# Designing an antibody against a glucose transporter's IIB subunit

How does an antibody grip a surface where greasy valines and a methionine lie among charged side chains and exposed backbone? Covering hydrophobic groups is generally favorable, but any polar group buried along with them loses its water and needs a new partner. That is the problem posed by this site on PTS glucose transporter subunit IIB from *Mycoplasmopsis pullorum*.

Target sequence: MLLKDKIKMIFLTIITFGLIWIKWTKMKNSNLENSFYVANKLPFKMEQFYAIIPKESILSISNTHIRTNITVADASKVAIEELQKLKNVTGVVVMSNKISLVLNEYAPVLAQELLKQKGENNV

Starting antibody Fv: VH: QVQLQESGPELVKPGASVKISCKASGYTFTNYFMSWVKQSNGKSLEWIGIIDPYFGDTNYNQKFKGKATLTVDQASSTAYMQLNSLTSEDSAVYYCVRIFLNSKEPAYWGQGTTLTVSS VL: DIVLTQSPSSIYASLGERVTLTCKASQDIHSNVNWFQQKPGKSPKTLIYRTSNLADGVPSRFSGGGSGQDYSLTISSLEFEDIGIYYCLQYYKQPLTFGGGTRLEIK

The structures and every effect on binding here come from computer prediction, not measurement. Antibody residues carry HC (heavy chain) or LC (light chain) and are numbered sequentially along each chain; residues without a chain label are the target's. Each candidate is built on, and compared with, the incumbent, the best design so far.

## Serine, tyrosine and glycine in place of HC Ile51, HC Asp52 and HC Ser103

This candidate falls far behind in the prediction and has no reliable docking. In CDR-H2, HC Asp52 forms salt bridges with Arg67 and Lys98, which neutral tyrosine cannot do. The other two positions only graze the target, so the lost charge is the likeliest cause, though it is not isolated.

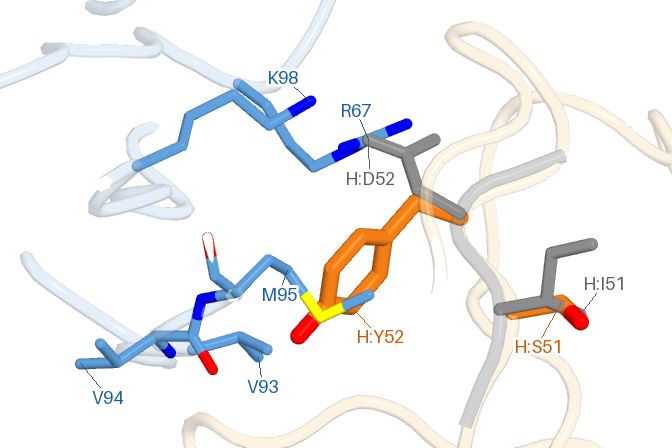
HC Ser51 and HC Tyr52 overlaid on the incumbent's pose near Arg67 and Lys98, with old side chains gray, new ones orange and target residues blue. These views use one predicted model apiece and draw its polar contacts as dashes; some don't hold up in repeat predictions, and the text doesn't count them.

## Valine in place of HC Leu101

The prediction is a draw, and the incumbent stays. This CDR-H3 leucine rests against Val93 and shares a backbone hydrogen bond with Val92. Valine simply packs against Val92, while HC Tyr32 gains contact with Ile66, perhaps compensating.

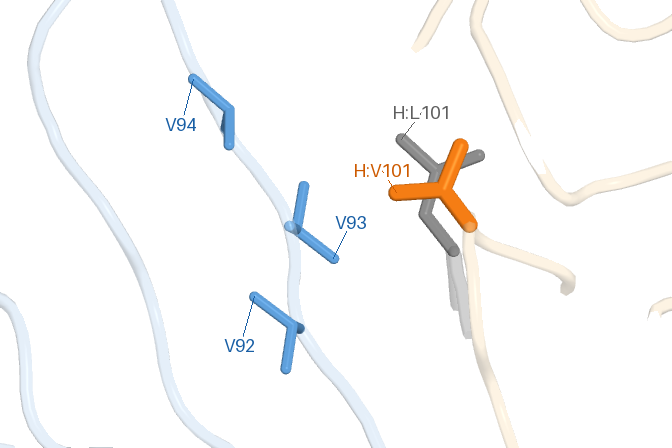
Valine in place of HC Leu101, beside Val92, Val93 and Val94.

## Arginine and leucine in place of HC Phe33 and HC Ile51

The pair is predicted to diminish binding sharply, leaving no credible complex. HC Phe33 in CDR-H1 covers Arg67, Val93 and Met95. Arginine would replace that ring with a positive charge beside Arg67, a plausible mismatch, although the leucine may contribute.

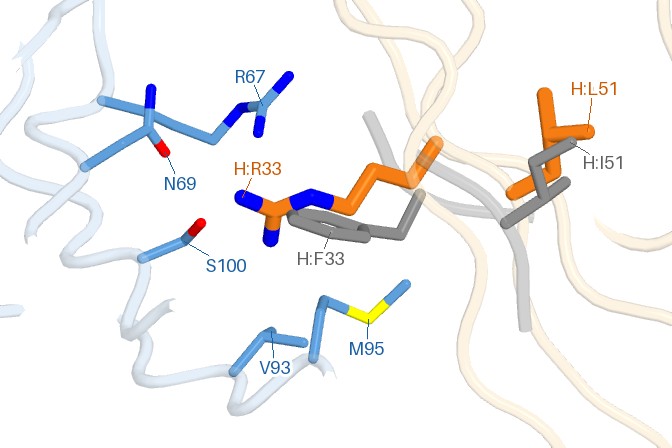
HC Arg33 and HC Leu51 overlaid on the incumbent's pose near Arg67, Val93 and Met95.

## Tryptophan, methionine and arginine in place of HC Thr30, HC Asn31 and LC Tyr92

The trio underperforms in silico. Both original CDR-H1 residues hydrogen-bond to Arg67 through their backbones, while LC Tyr92 in CDR-L3 engages Glu81 and Gln84. Bulkier side chains might crowd CDR-H1, but the candidate's placement is too uncertain to tell.

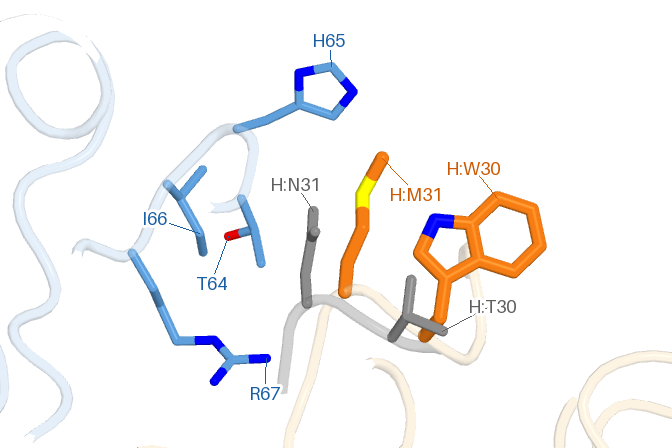
HC Trp30 and HC Met31 overlaid on the incumbent's pose near Ile66 and Arg67.

## Serine and lysine in place of HC Asp57 and LC His30

Predicted binding drops steeply, and no dependable pose emerges. Serine cannot reproduce HC Asp57's salt bridge to Lys98. Lysine might seem to suit Glu81, which LC His30 touches, but it does not rescue the pair.

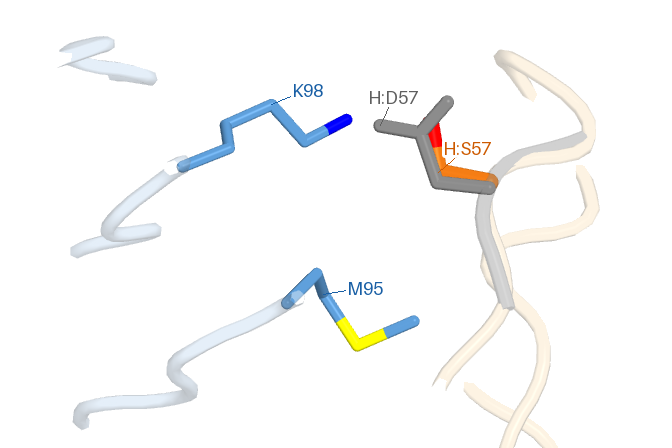
HC Ser57 overlaid on the incumbent's pose near Met95 and Lys98.

## Tyrosine in place of HC Phe100

This mutation finishes level in silico and is not kept. With a hydroxyl added, the CDR-H3 ring trades Val102 for Val93. HC Asn102 gains contacts with Ile80 and Gln84 while LC Tyr92 loses its packing against Glu81, apparently an even exchange.

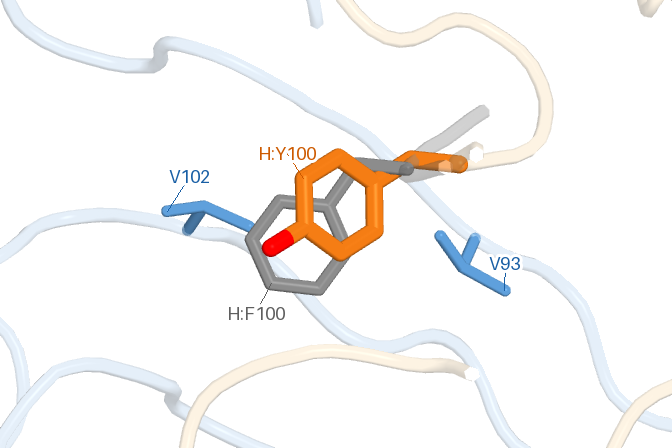
Tyrosine in place of HC Phe100, with Val93 and Val102.

## Glutamine in place of HC Asn102

Glutamine comes out behind in the prediction. The CDR-H3 asparagine nestles against Gln84 and Val92 and hydrogen-bonds to Val92's backbone. Glutamine keeps only the Gln84 contact, suggesting that its extra carbon puts the amide out of position.

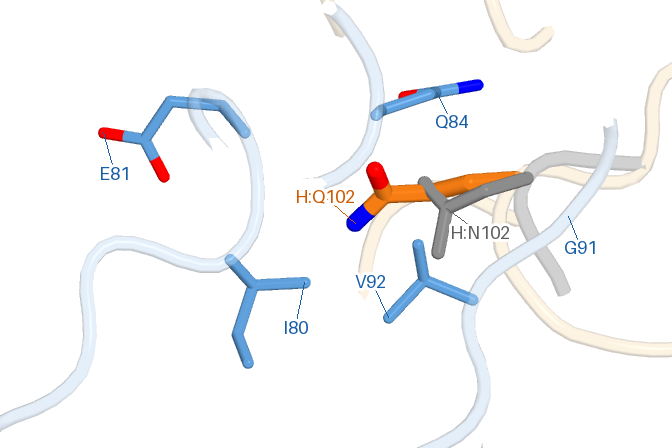
Glutamine in place of HC Asn102, near Gln84 and Val92.

## Isoleucine and threonine in place of HC Asn31 and LC Tyr92

These mutations are predicted to diminish binding, and the antibody shifts. HC Ile31 still touches Ile66 but loses the backbone bond to Arg67. LC Thr92, probably too short to reach Glu81, bonds to Gln84 through its own backbone. Either loss could matter.

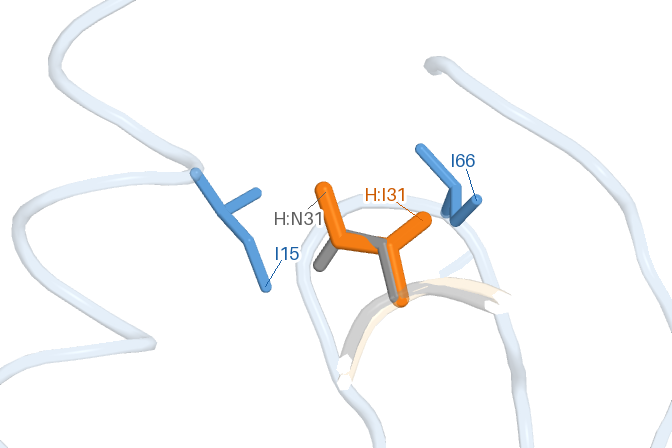
Isoleucine in place of HC Asn31 near Ile15 and Ile66, with the incumbent overlaid on the new pose.

## Histidine in place of HC Lys104

Predicted binding is essentially unchanged, so lysine remains. Histidine preserves this CDR-H3 position's packing and backbone pairing with Thr90 but drops a hydrogen bond to Val89's backbone, which therefore looks dispensable.

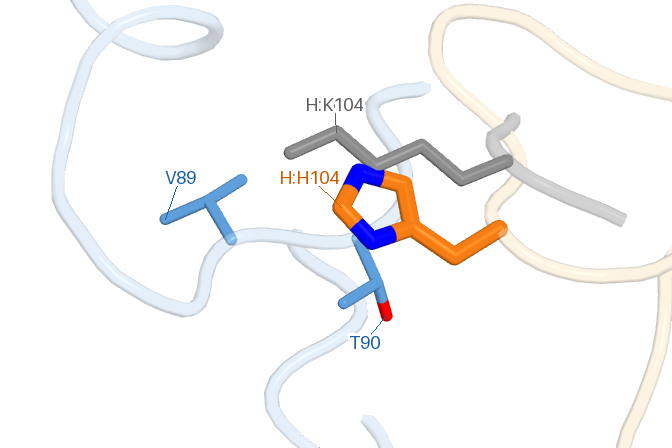
Histidine in place of HC Lys104, beside Val89 and Thr90.

## Glutamine and leucine in place of HC Ile50 and HC Asn102

In silico, this candidate underperforms. HC Gln50 maintains contact with Met95. HC Leu102 lies against Gln84, Gly91 and Val92, but its hydrocarbon side chain cannot hydrogen-bond to their backbone. Packing may be a poor substitute here, though the glutamine could share the blame.

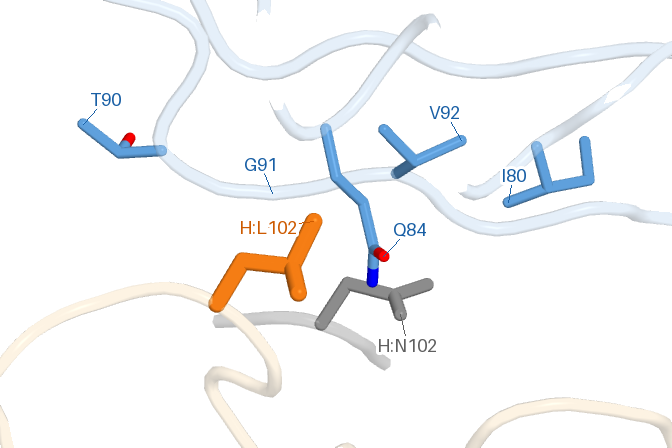
Leucine in place of HC Asn102, near Gln84, Gly91 and Val92.

## Tyrosine in place of LC His30

Tyrosine is predicted to boost binding, and this candidate becomes the incumbent. Both rings rest against Glu81 from CDR-L1. Elsewhere, HC Asn59 takes over from HC Asp57 against Met95, and LC Tyr92 stops packing against Glu81. The larger ring may cover the target's helix better, but the contacts offer no clear explanation.

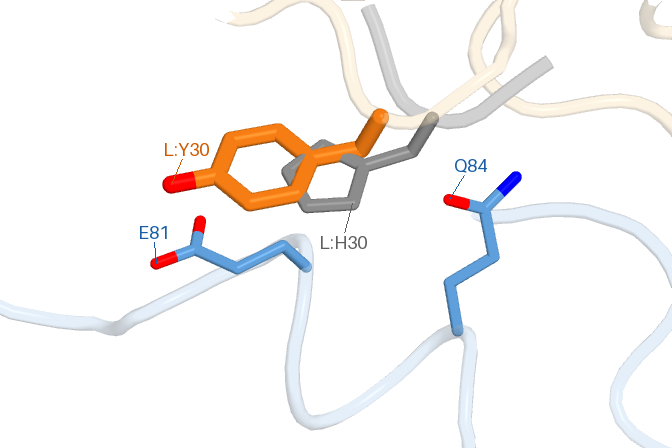
Tyrosine in place of LC His30, beside Glu81 and Gln84.

## Serine and asparagine in place of HC Asn31 and HC Asp52

The prediction puts this pair far behind, with no trustworthy docking. Asparagine has nearly aspartate's shape but lacks the charge for its salt bridge to Arg67. That again implicates the acid, although serine may also sacrifice HC Asn31's packing against Ile66.

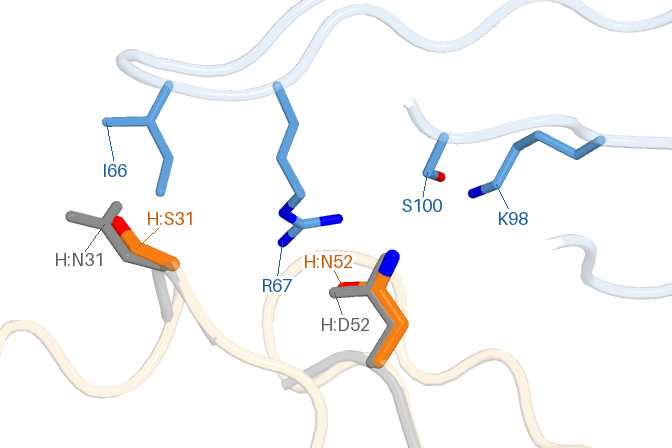
HC Ser31 and HC Asn52 overlaid on the incumbent's pose near Ile66, Arg67 and Lys98.

## Alanine and serine in place of HC Ile99 and HC Asn102

This candidate outperforms the incumbent in silico, and both mutations carry forward. Neither residue at HC position 99 touches the target consistently. Serine gives up asparagine's contacts with Gln84 and Val92 and hydrogen-bonds to Thr90's backbone instead. A short polar side chain that reaches backbone may be what counts, though alanine could also help by reshaping CDR-H3.

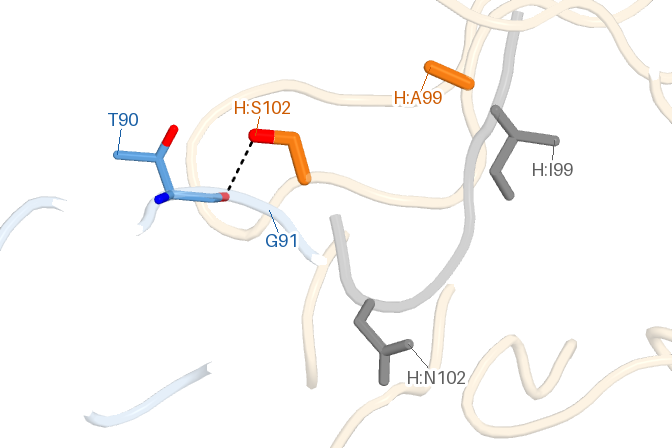
HC Ala99 and HC Ser102 with Thr90 and Gly91, the previous design overlaid on the new pose.

## Alanine, aspartate and arginine in place of HC Pro53, HC Ser103 and LC Lys93

Together these come out ahead in the prediction, and all are kept. In CDR-L3, where lysine has no steady partner, arginine packs against Ile80 and hydrogen-bonds to the backbones of Ser76 and Val78, a good use of its multiple donors. HC Ala53, like proline, makes no lasting contact, HC Asp103 retains backbone pairing with Thr90, and HC Leu101 gains contact with Val102. Arginine's role is the most visible, but its effect is not isolated.

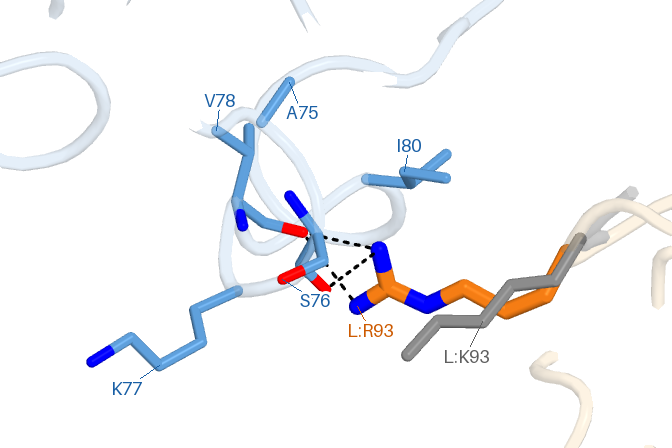
Arginine in place of LC Lys93, near Ser76, Val78 and Ile80.

## What this target wants

The last candidate is the best overall, far ahead of the start in the prediction. It carries HC Ala53, HC Ala99, HC Ser102, HC Asp103, LC Tyr30 and LC Arg93.

Final design: VH: QVQLQESGPELVKPGASVKISCKASGYTFTNYFMSWVKQSNGKSLEWIGIIDAYFGDTNYNQKFKGKATLTVDQASSTAYMQLNSLTSEDSAVYYCVRAFLSDKEPAYWGQGTTLTVSS VL: DIVLTQSPSSIYASLGERVTLTCKASQDIYSNVNWFQQKPGKSPKTLIYRTSNLADGVPSRFSGGGSGQDYSLTISSLEFEDIGIYYCLQYYRQPLTFGGGTRLEIK

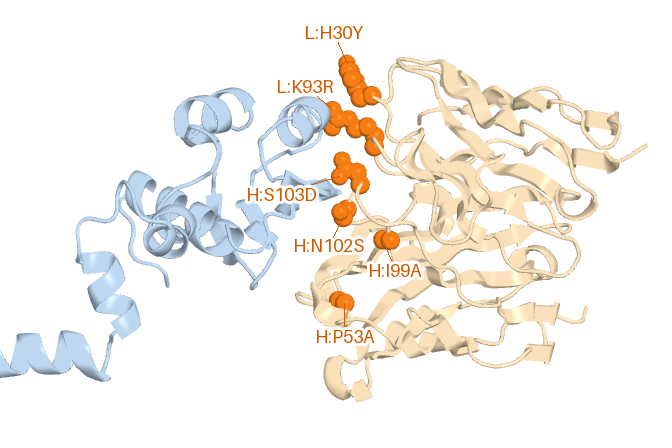
The final complex, with the target pale blue, the antibody pale orange and mutated side chains as orange spheres.

The predictions favor acids at HC positions 52 and 57, facing Arg67 and Lys98, and an aromatic ring at HC 33 over Val93 and Met95, although this evidence comes from combined mutations. They also favor a short hydrogen-bonding side chain at HC 102, while HC 100, 101 and 104 tolerate the substitutions tried. Around Ile80 and Glu81, the preferred design has tyrosines at LC 30 and 92, with an arginine at LC 93 reaching the neighboring loop's backbone.

The same predictions argue against neutralizing the CDR-H2 acids, adding positive charge beside Arg67, or putting a longer or purely hydrophobic side chain at HC 102.